Tuning a nanobody against a Variovorax DUF1488 protein

A helical leucine, flanked by an aspartate and a phenylalanine, is the landmark of this site on the target, a DUF1488 family protein from an unclassified Variovorax. The binder is a 113-residue nanobody. All structures and outcomes here are computed predictions, untested by experiment.

Target sequence: MAQAIYCFDTATVRFPIYPDGHTRVIAEIGEDPLRDLFGASGGGDSLVAAYVRNAAVIDERALELHRRGARPVLLETQDFALSRPKTPTERFARPGTAVACS

Starting nanobody: EVQLVESGGGVVQPGGSLRLSCVASRIDYSIKLMAWYRQTPGNQRDWLATIFSSGGLTYADSVKGRFTVSRDNAKNTVYLQMNSLRPEDTALYYCRDPILGYWGQGTLVTVSS

Backbone model:
Amino acid sequence: MAQAIYCFDTATVRFPIYPDGHTRVIAEIGEDPLRDLFGASGGGDSLVAAYVRNAAVIDERALELHRRGARPVLLETQDFALSRPKTPTERFARPGTAVACS
Amino acid sequence: EVQLVESGGGVVQPGGSLRLSCVASRIDYSIKLMAWYRQTPGNQRDWLATIFSSGGLTYADSVKGRFTVSRDNAKNTVYLQMNSLRPEDTALYYCRDPILGYWGQGTLVTVSS
Repeated sequence: MAQAIYCFDTATVRFPIYPDGHTRVIAEIGEDPLRDLFGASGGGDSLVAAYVRNAAVIDERALELHRRGARPVLLETQDFALSRPKTPTERFARPGTAVACS
Repeated sequence: EVQLVESGGGVVQPGGSLRLSCVASRIDYSIKLMAWYRQTPGNQRDWLATIFSSGGLTYADSVKGRFTVSRDNAKNTVYLQMNSLRPEDTALYYCRDPILGYWGQGTLVTVSS
């Protein structure tokens, strides 16, 4: 189960990715892509639900941004128009550590 | 600049099917992301589905299993296949480019006995 949280201060949903299976990287996705691409229609609960329903697509894109050197990993709408990598990016099992708003 | 043109709307009985098309007007514009919406009078536009540049798809729960999005890059066209139509699917249907913010003019679907 994905561990994600809506952070009011940044207006983003934060979620962990594991580029190598061990290193935990916190990624973020903005409200606009969640509303415009993934159908979020309300406040933070709706935004987190849109992420959870679409975690495979969102995590894959976040991993690609991380691979390309993005720091921080922050997904905006245009990041979903990027070319797909020839080899699908692997998603690893998530440890039980909760995500926090820093 | 770029115009998105929806077509394929019409009147259909409950249980029927329609296929909507969304065509971009400029030869030098290629569809990368496209979302489908619908709107009933007095209400905001409801998101229905998105097709990503990767070919990935996501759907609203209200249409999942009944509507299918596809595209034909050679024709610069995105399709919305609508099956098992219900009277509550009656609406003006729009496509939208979410990066550039372009909307089509809409095509009307009426589901009525």

Numbering runs sequentially along each chain, without an antibody scheme, and every mutation is in the binder. Initially, binder Leu33, Trp47, Thr50, Phe52 and Pro98 surround that leucine, target Leu37. Each variant is built on the best design so far, the incumbent, and compared with it.

The first variant has aspartate in place of Thr58 in CDR2 and valine in place of Ile99 in CDR3. Thr58 touches target Phe38 and hydrogen-bonds to target Asn54, while Ile99 rests on target Gln78. According to the prediction, the pair makes the binder far worse at holding the target. No reliable pose emerges, and neither mutation can be singled out.

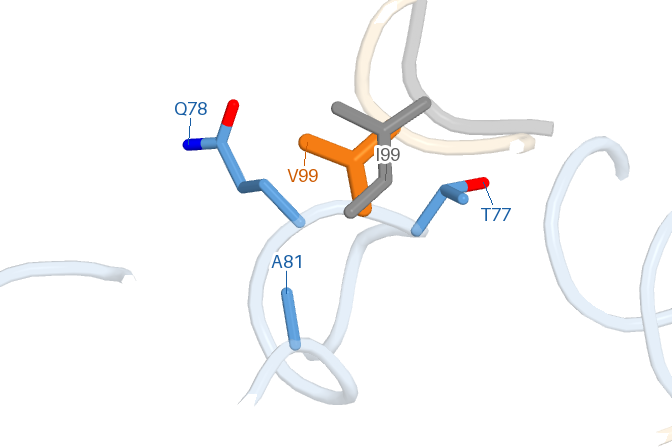
Valine in place of Ile99 near target Thr77, Gln78 and Ala81, with the old side chain gray, the new one orange and target residues blue. These views use one predicted model apiece and draw its polar contacts as dashes; the text follows the consensus of the predictions, so the two can differ.

Next come arginine in place of Leu33, tyrosine in place of Ser53 and valine in place of Thr58. Leu33, in CDR1, lies against target Leu37, Phe80 and Ala81, and Ser53, in CDR2, hydrogen-bonds to the backbone of target Phe80. Predicted affinity drops sharply. The pose is uncertain, but charge and bulk may suit this greasy patch poorly.

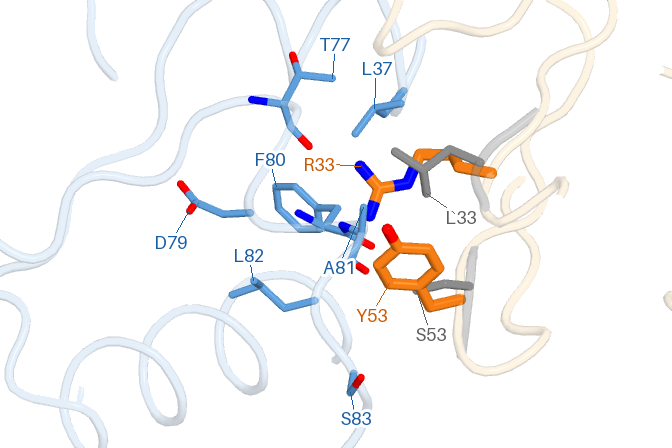
Arginine in place of Leu33 and tyrosine in place of Ser53, overlaid on the incumbent's pose near target Leu37 and Phe80.

Another variant combines isoleucine in place of Leu33, threonine in place of Phe52 and aspartate in place of Thr58. Phe52, in CDR2, contacts target Leu37, Phe38 and Phe80. In this model, the set appears to leave the binder much worse at binding. It has no dependable placement, possibly because hydrophobic surface is lost.

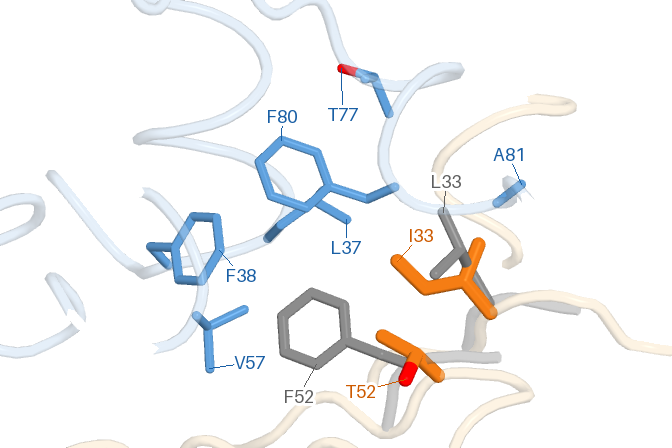
Isoleucine in place of Leu33 and threonine in place of Phe52, overlaid on the incumbent's pose near target Leu37, Phe38 and Phe80.

Now take alanine in place of Arg96, the CDR3 residue that forms a salt bridge with target Asp36. Honestly, the modelled mutant looks like a big step backward. No convincing complex forms. Alanine has neither arginine's reach nor its charge, which suggests the bridge is an anchor.

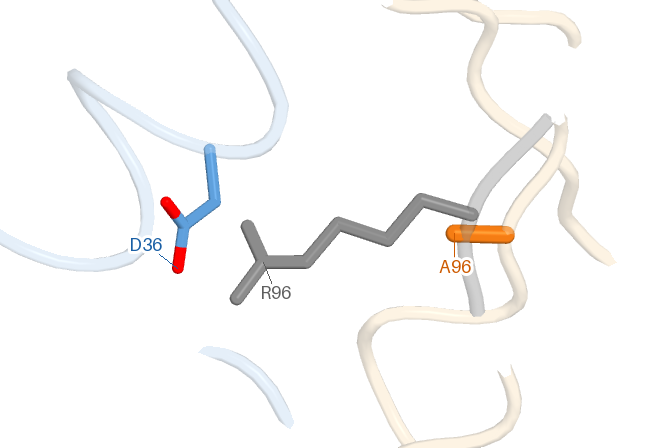
Alanine in place of Arg96, with target Asp36.

Leucine in place of Phe52 swaps out the ring that meets target Leu37, Phe38 and Phe80. Here is the call: predicted binding is up, and this becomes the incumbent. Leu52 keeps both target phenylalanines as partners, and binder Ser53 gains a backbone-to-backbone hydrogen bond with target Phe80. A smaller hydrophobe may let the loop settle closer.

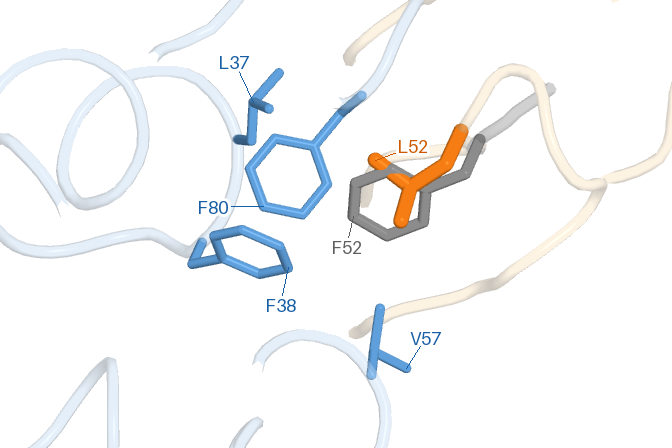
Leucine in place of Phe52, among target Leu37, Phe38, Val57 and Phe80.

The next variant has phenylalanine in place of Ser53, which bonds to the target backbone at Phe80 and Ala81, and tyrosine in place of Arg96, the partner of target Asp36. The computed effect on binding is severely detrimental. There is no trustworthy pose, and losing the salt bridge could be explanation enough.

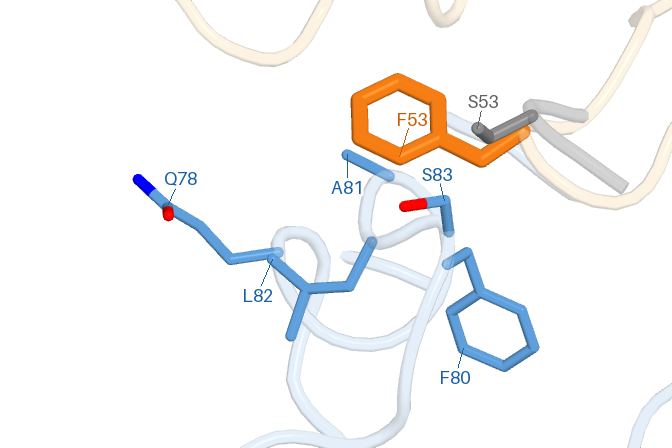
Phenylalanine in place of Ser53, overlaid on the incumbent's pose near target Phe80, Ala81 and Leu82.

Aspartate in place of Thr58 now comes alone, at the contact with target Phe38 and Asn54. The prediction has it making the binder far worse at holding on. The pose is unresolved, but a carboxylate probably pays dearly for shedding water beside an aromatic ring. That might also account for the earlier variants carrying it.

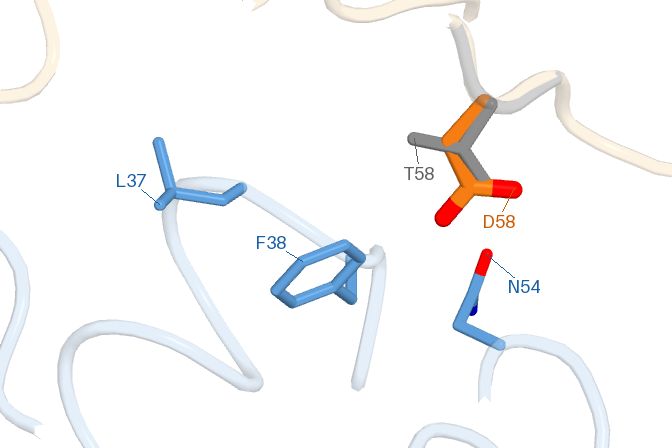
Aspartate in place of Thr58, overlaid on the incumbent's pose near target Leu37, Phe38 and Asn54.

Aspartate in place of Pro98 changes a CDR3 residue that leans on target Leu37. Expected affinity falls steeply, with no credible pose. The mutation plausibly loosens the loop while putting negative charge near target Leu37 and Asp36.

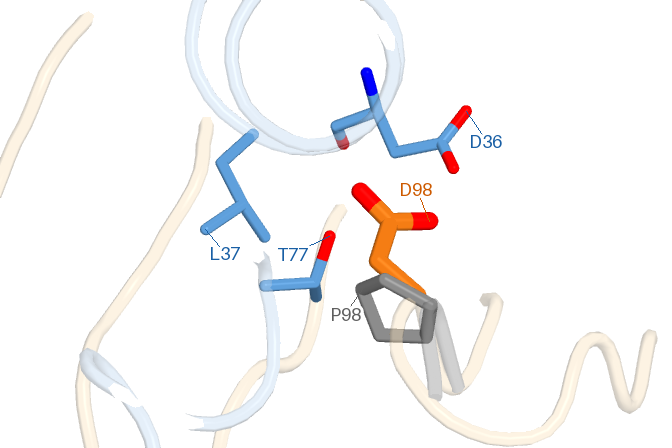
Aspartate in place of Pro98, overlaid on the incumbent's pose near target Asp36, Leu37 and Thr77.

Then come tyrosine in place of Lys32, isoleucine in place of Leu52 and phenylalanine in place of Ile99. On the target, Lys32 of CDR1 touches Ala81, Leu52 touches Phe38 and Phe80, and Ile99 touches Gln78. In this model, the trio appears to leave binding much weaker. The new rings may crowd the interface, though no firm pose shows it.

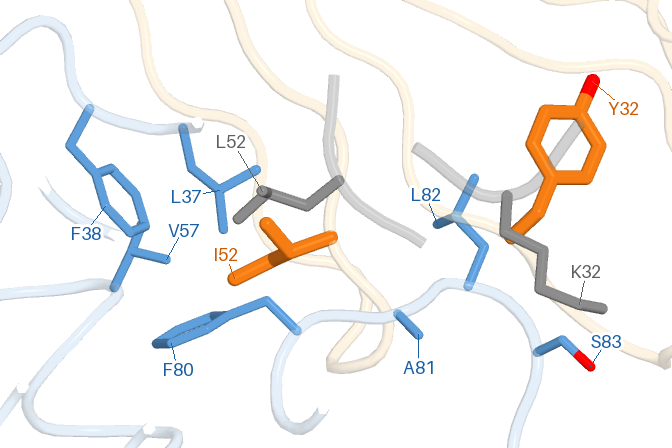
Isoleucine in place of Leu52 and tyrosine in place of Lys32, near target Phe38, Phe80 and Ala81.

Aspartate in place of Ser54, a CDR2 residue with no steady contact, arrives with leucine in place of Ile99, beside target Gln78. Honestly, this looks like a predicted improvement, and both mutations carry forward. Asp54 forms a salt bridge with target Arg61 and touches target Pro85, while Leu99 spans target Thr77 and Gln78. Binder Leu33 loses touch with target Leu37. The new charge pair or the broader packing could be responsible.

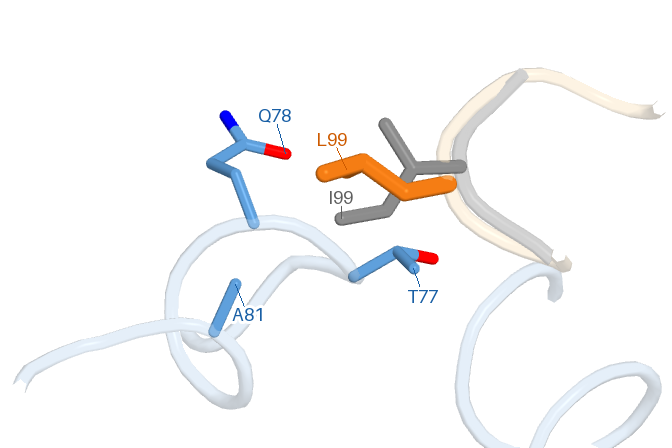
Leucine in place of Ile99, with target Thr77, Gln78 and Ala81.

Next are tyrosine in place of Leu33, histidine in place of Ser53 and methionine in place of Leu99. Together the old residues cover target Thr77, Gln78 and Phe80 through Leu82. The call here is that modelled binding is way down. The binder finds no clear seat, perhaps because rings are too bulky at positions 33 and 53.

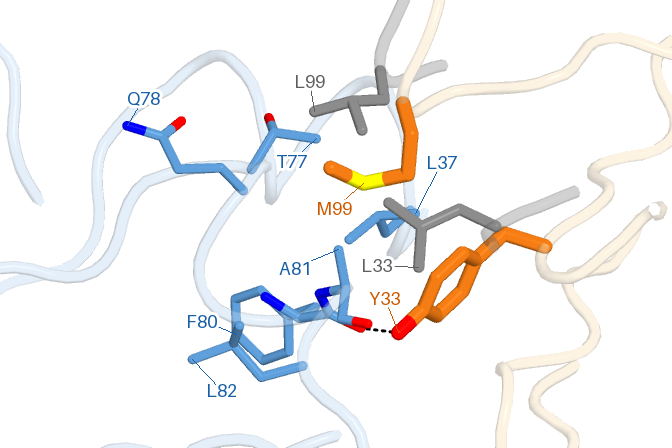
Tyrosine in place of Leu33 and methionine in place of Leu99, near target Thr77, Gln78 and Phe80.

Valine in place of Leu52, which by now touches only target Phe80, is paired with tyrosine in place of Thr58, beside target Phe38 and Asn54. The predicted effect on binding is strongly unfavorable. Tyr58 meets target Phe38 and Val57, and binder Tyr37 bonds to the backbone of target Asp36. However, Val52 only grazes target Arg61 and Phe80, so lost packing may outweigh those gains.

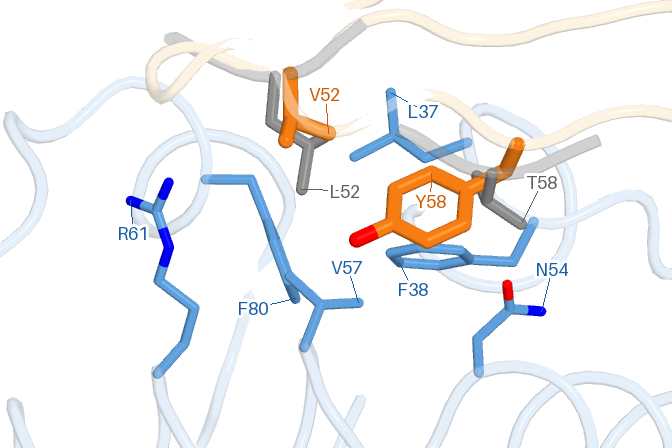
Tyrosine in place of Thr58 and valine in place of Leu52, near target Phe38, Val57 and Phe80.

Isoleucine in place of Leu52, alone, reshapes the side chain facing target Phe80. According to the prediction, it makes the binder worse at holding the target. Ile52 touches the same residue, so the contacts don't explain the loss. Branching nearer the backbone may simply fit less well.

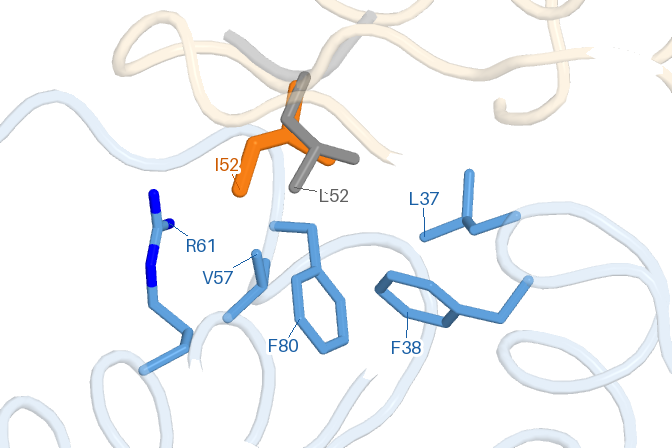
Isoleucine in place of Leu52, with target Leu37, Phe38 and Phe80.

Another variant has alanine in place of Ser53, threonine in place of Gly56 and valine in place of Thr58, all in CDR2. Ser53 bonds to the target backbone at Phe80 and Leu82, Gly56 has no stable partner, and Thr58 meets target Phe38 and Asn54. Computed affinity increases, making this the incumbent. Ala53 keeps the backbone-to-backbone bond and nestles against target Ala81 and Leu82. Thr56 reaches target Val57, Val58 retains target Phe38, and binder Leu52 regains target Leu37. Nonpolar packing seems to repay the lost hydrogen bonds, though no single mutation can claim the gain.

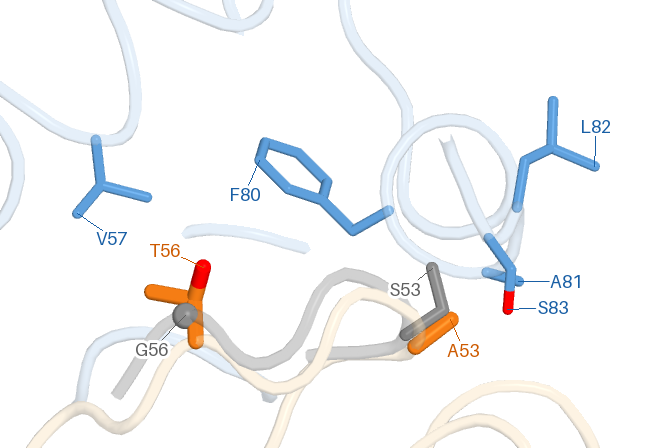
Alanine in place of Ser53 and threonine in place of Gly56, near target Val57, Phe80, Ala81 and Leu82.

Aspartate in place of Ala53 and asparagine in place of Val58 alter those contacts with target Phe80 through Leu82 and Phe38. In this model, they appear to leave the binder far worse at binding. Yet Asp53 adds a salt bridge to target Arg61 and hydrogen bonds to the target backbone, Asn58 still touches target Phe38, and binder Pro98 gains target Thr77. The contacts don't account for the drop, though burying polar groups may be costly.

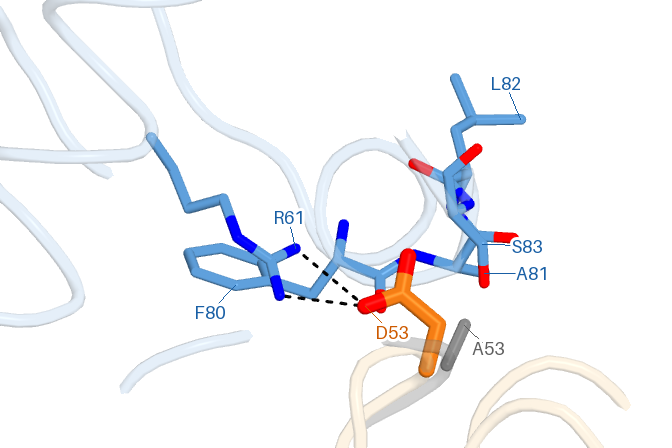
Aspartate in place of Ala53, with target Arg61 and Phe80 through Ser83.

Proline in place of Asp54, which now merely brushes target Leu82 and Arg84, comes with proline in place of Arg96, still paired with target Asp36. The expected effect on binding is heavily detrimental. Pro54 skims target Arg61 and Pro96 has no lasting contact, although binder Leu33, Tyr37 and Leu52 gain some. The missing salt bridge is again a likely cause, perhaps with backbone strain.

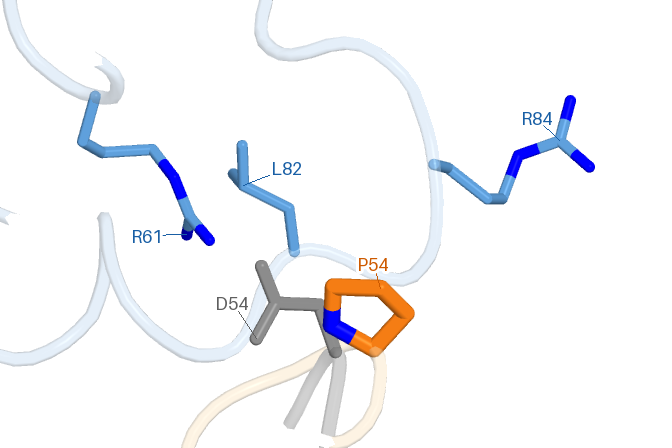
Proline in place of Asp54, near target Arg61, Leu82 and Arg84.

The best design overall carries Leu52, Ala53, Asp54, Thr56, Val58 and Leu99. It is predicted to bind far better than the start, with a confidently modelled interface.

Final sequence: EVQLVESGGGVVQPGGSLRLSCVASRIDYSIKLMAWYRQTPGNQRDWLATILADGTLVYADSVKGRFTVSRDNAKNTVYLQMNSLRPEDTALYYCRDPLLGYWGQGTLVTVSS

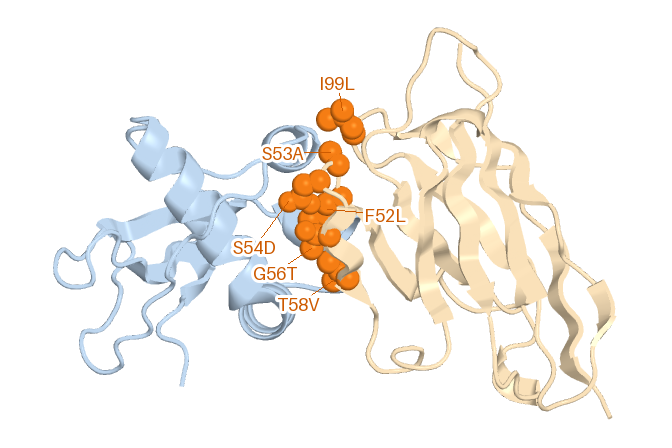
The final complex, with the target pale blue, the binder pale orange and side chains that differ from the start as orange spheres.

The predictions favor a binder that pairs Arg96 with target Asp36 and covers target Leu37, Phe38 and Phe80 with mostly nonpolar side chains. That means Leu33, Pro98, leucine over phenylalanine or isoleucine at 52, and valine or threonine at 58, alongside Trp47 and Thr50, which are never varied. They also favor a small residue at 53 whose backbone bonds to target Phe80, plus Thr56 and Leu99 at the edges, though these are supported only in combination. The same goes for Asp54, whose salt bridge does not persist.

The clearest things to avoid are removing Arg96 and placing aspartate at 58 or 98. Bulky residues at 33 or 53 and aspartate at 53 are also suspect, since every variant carrying them is predicted to bind far worse.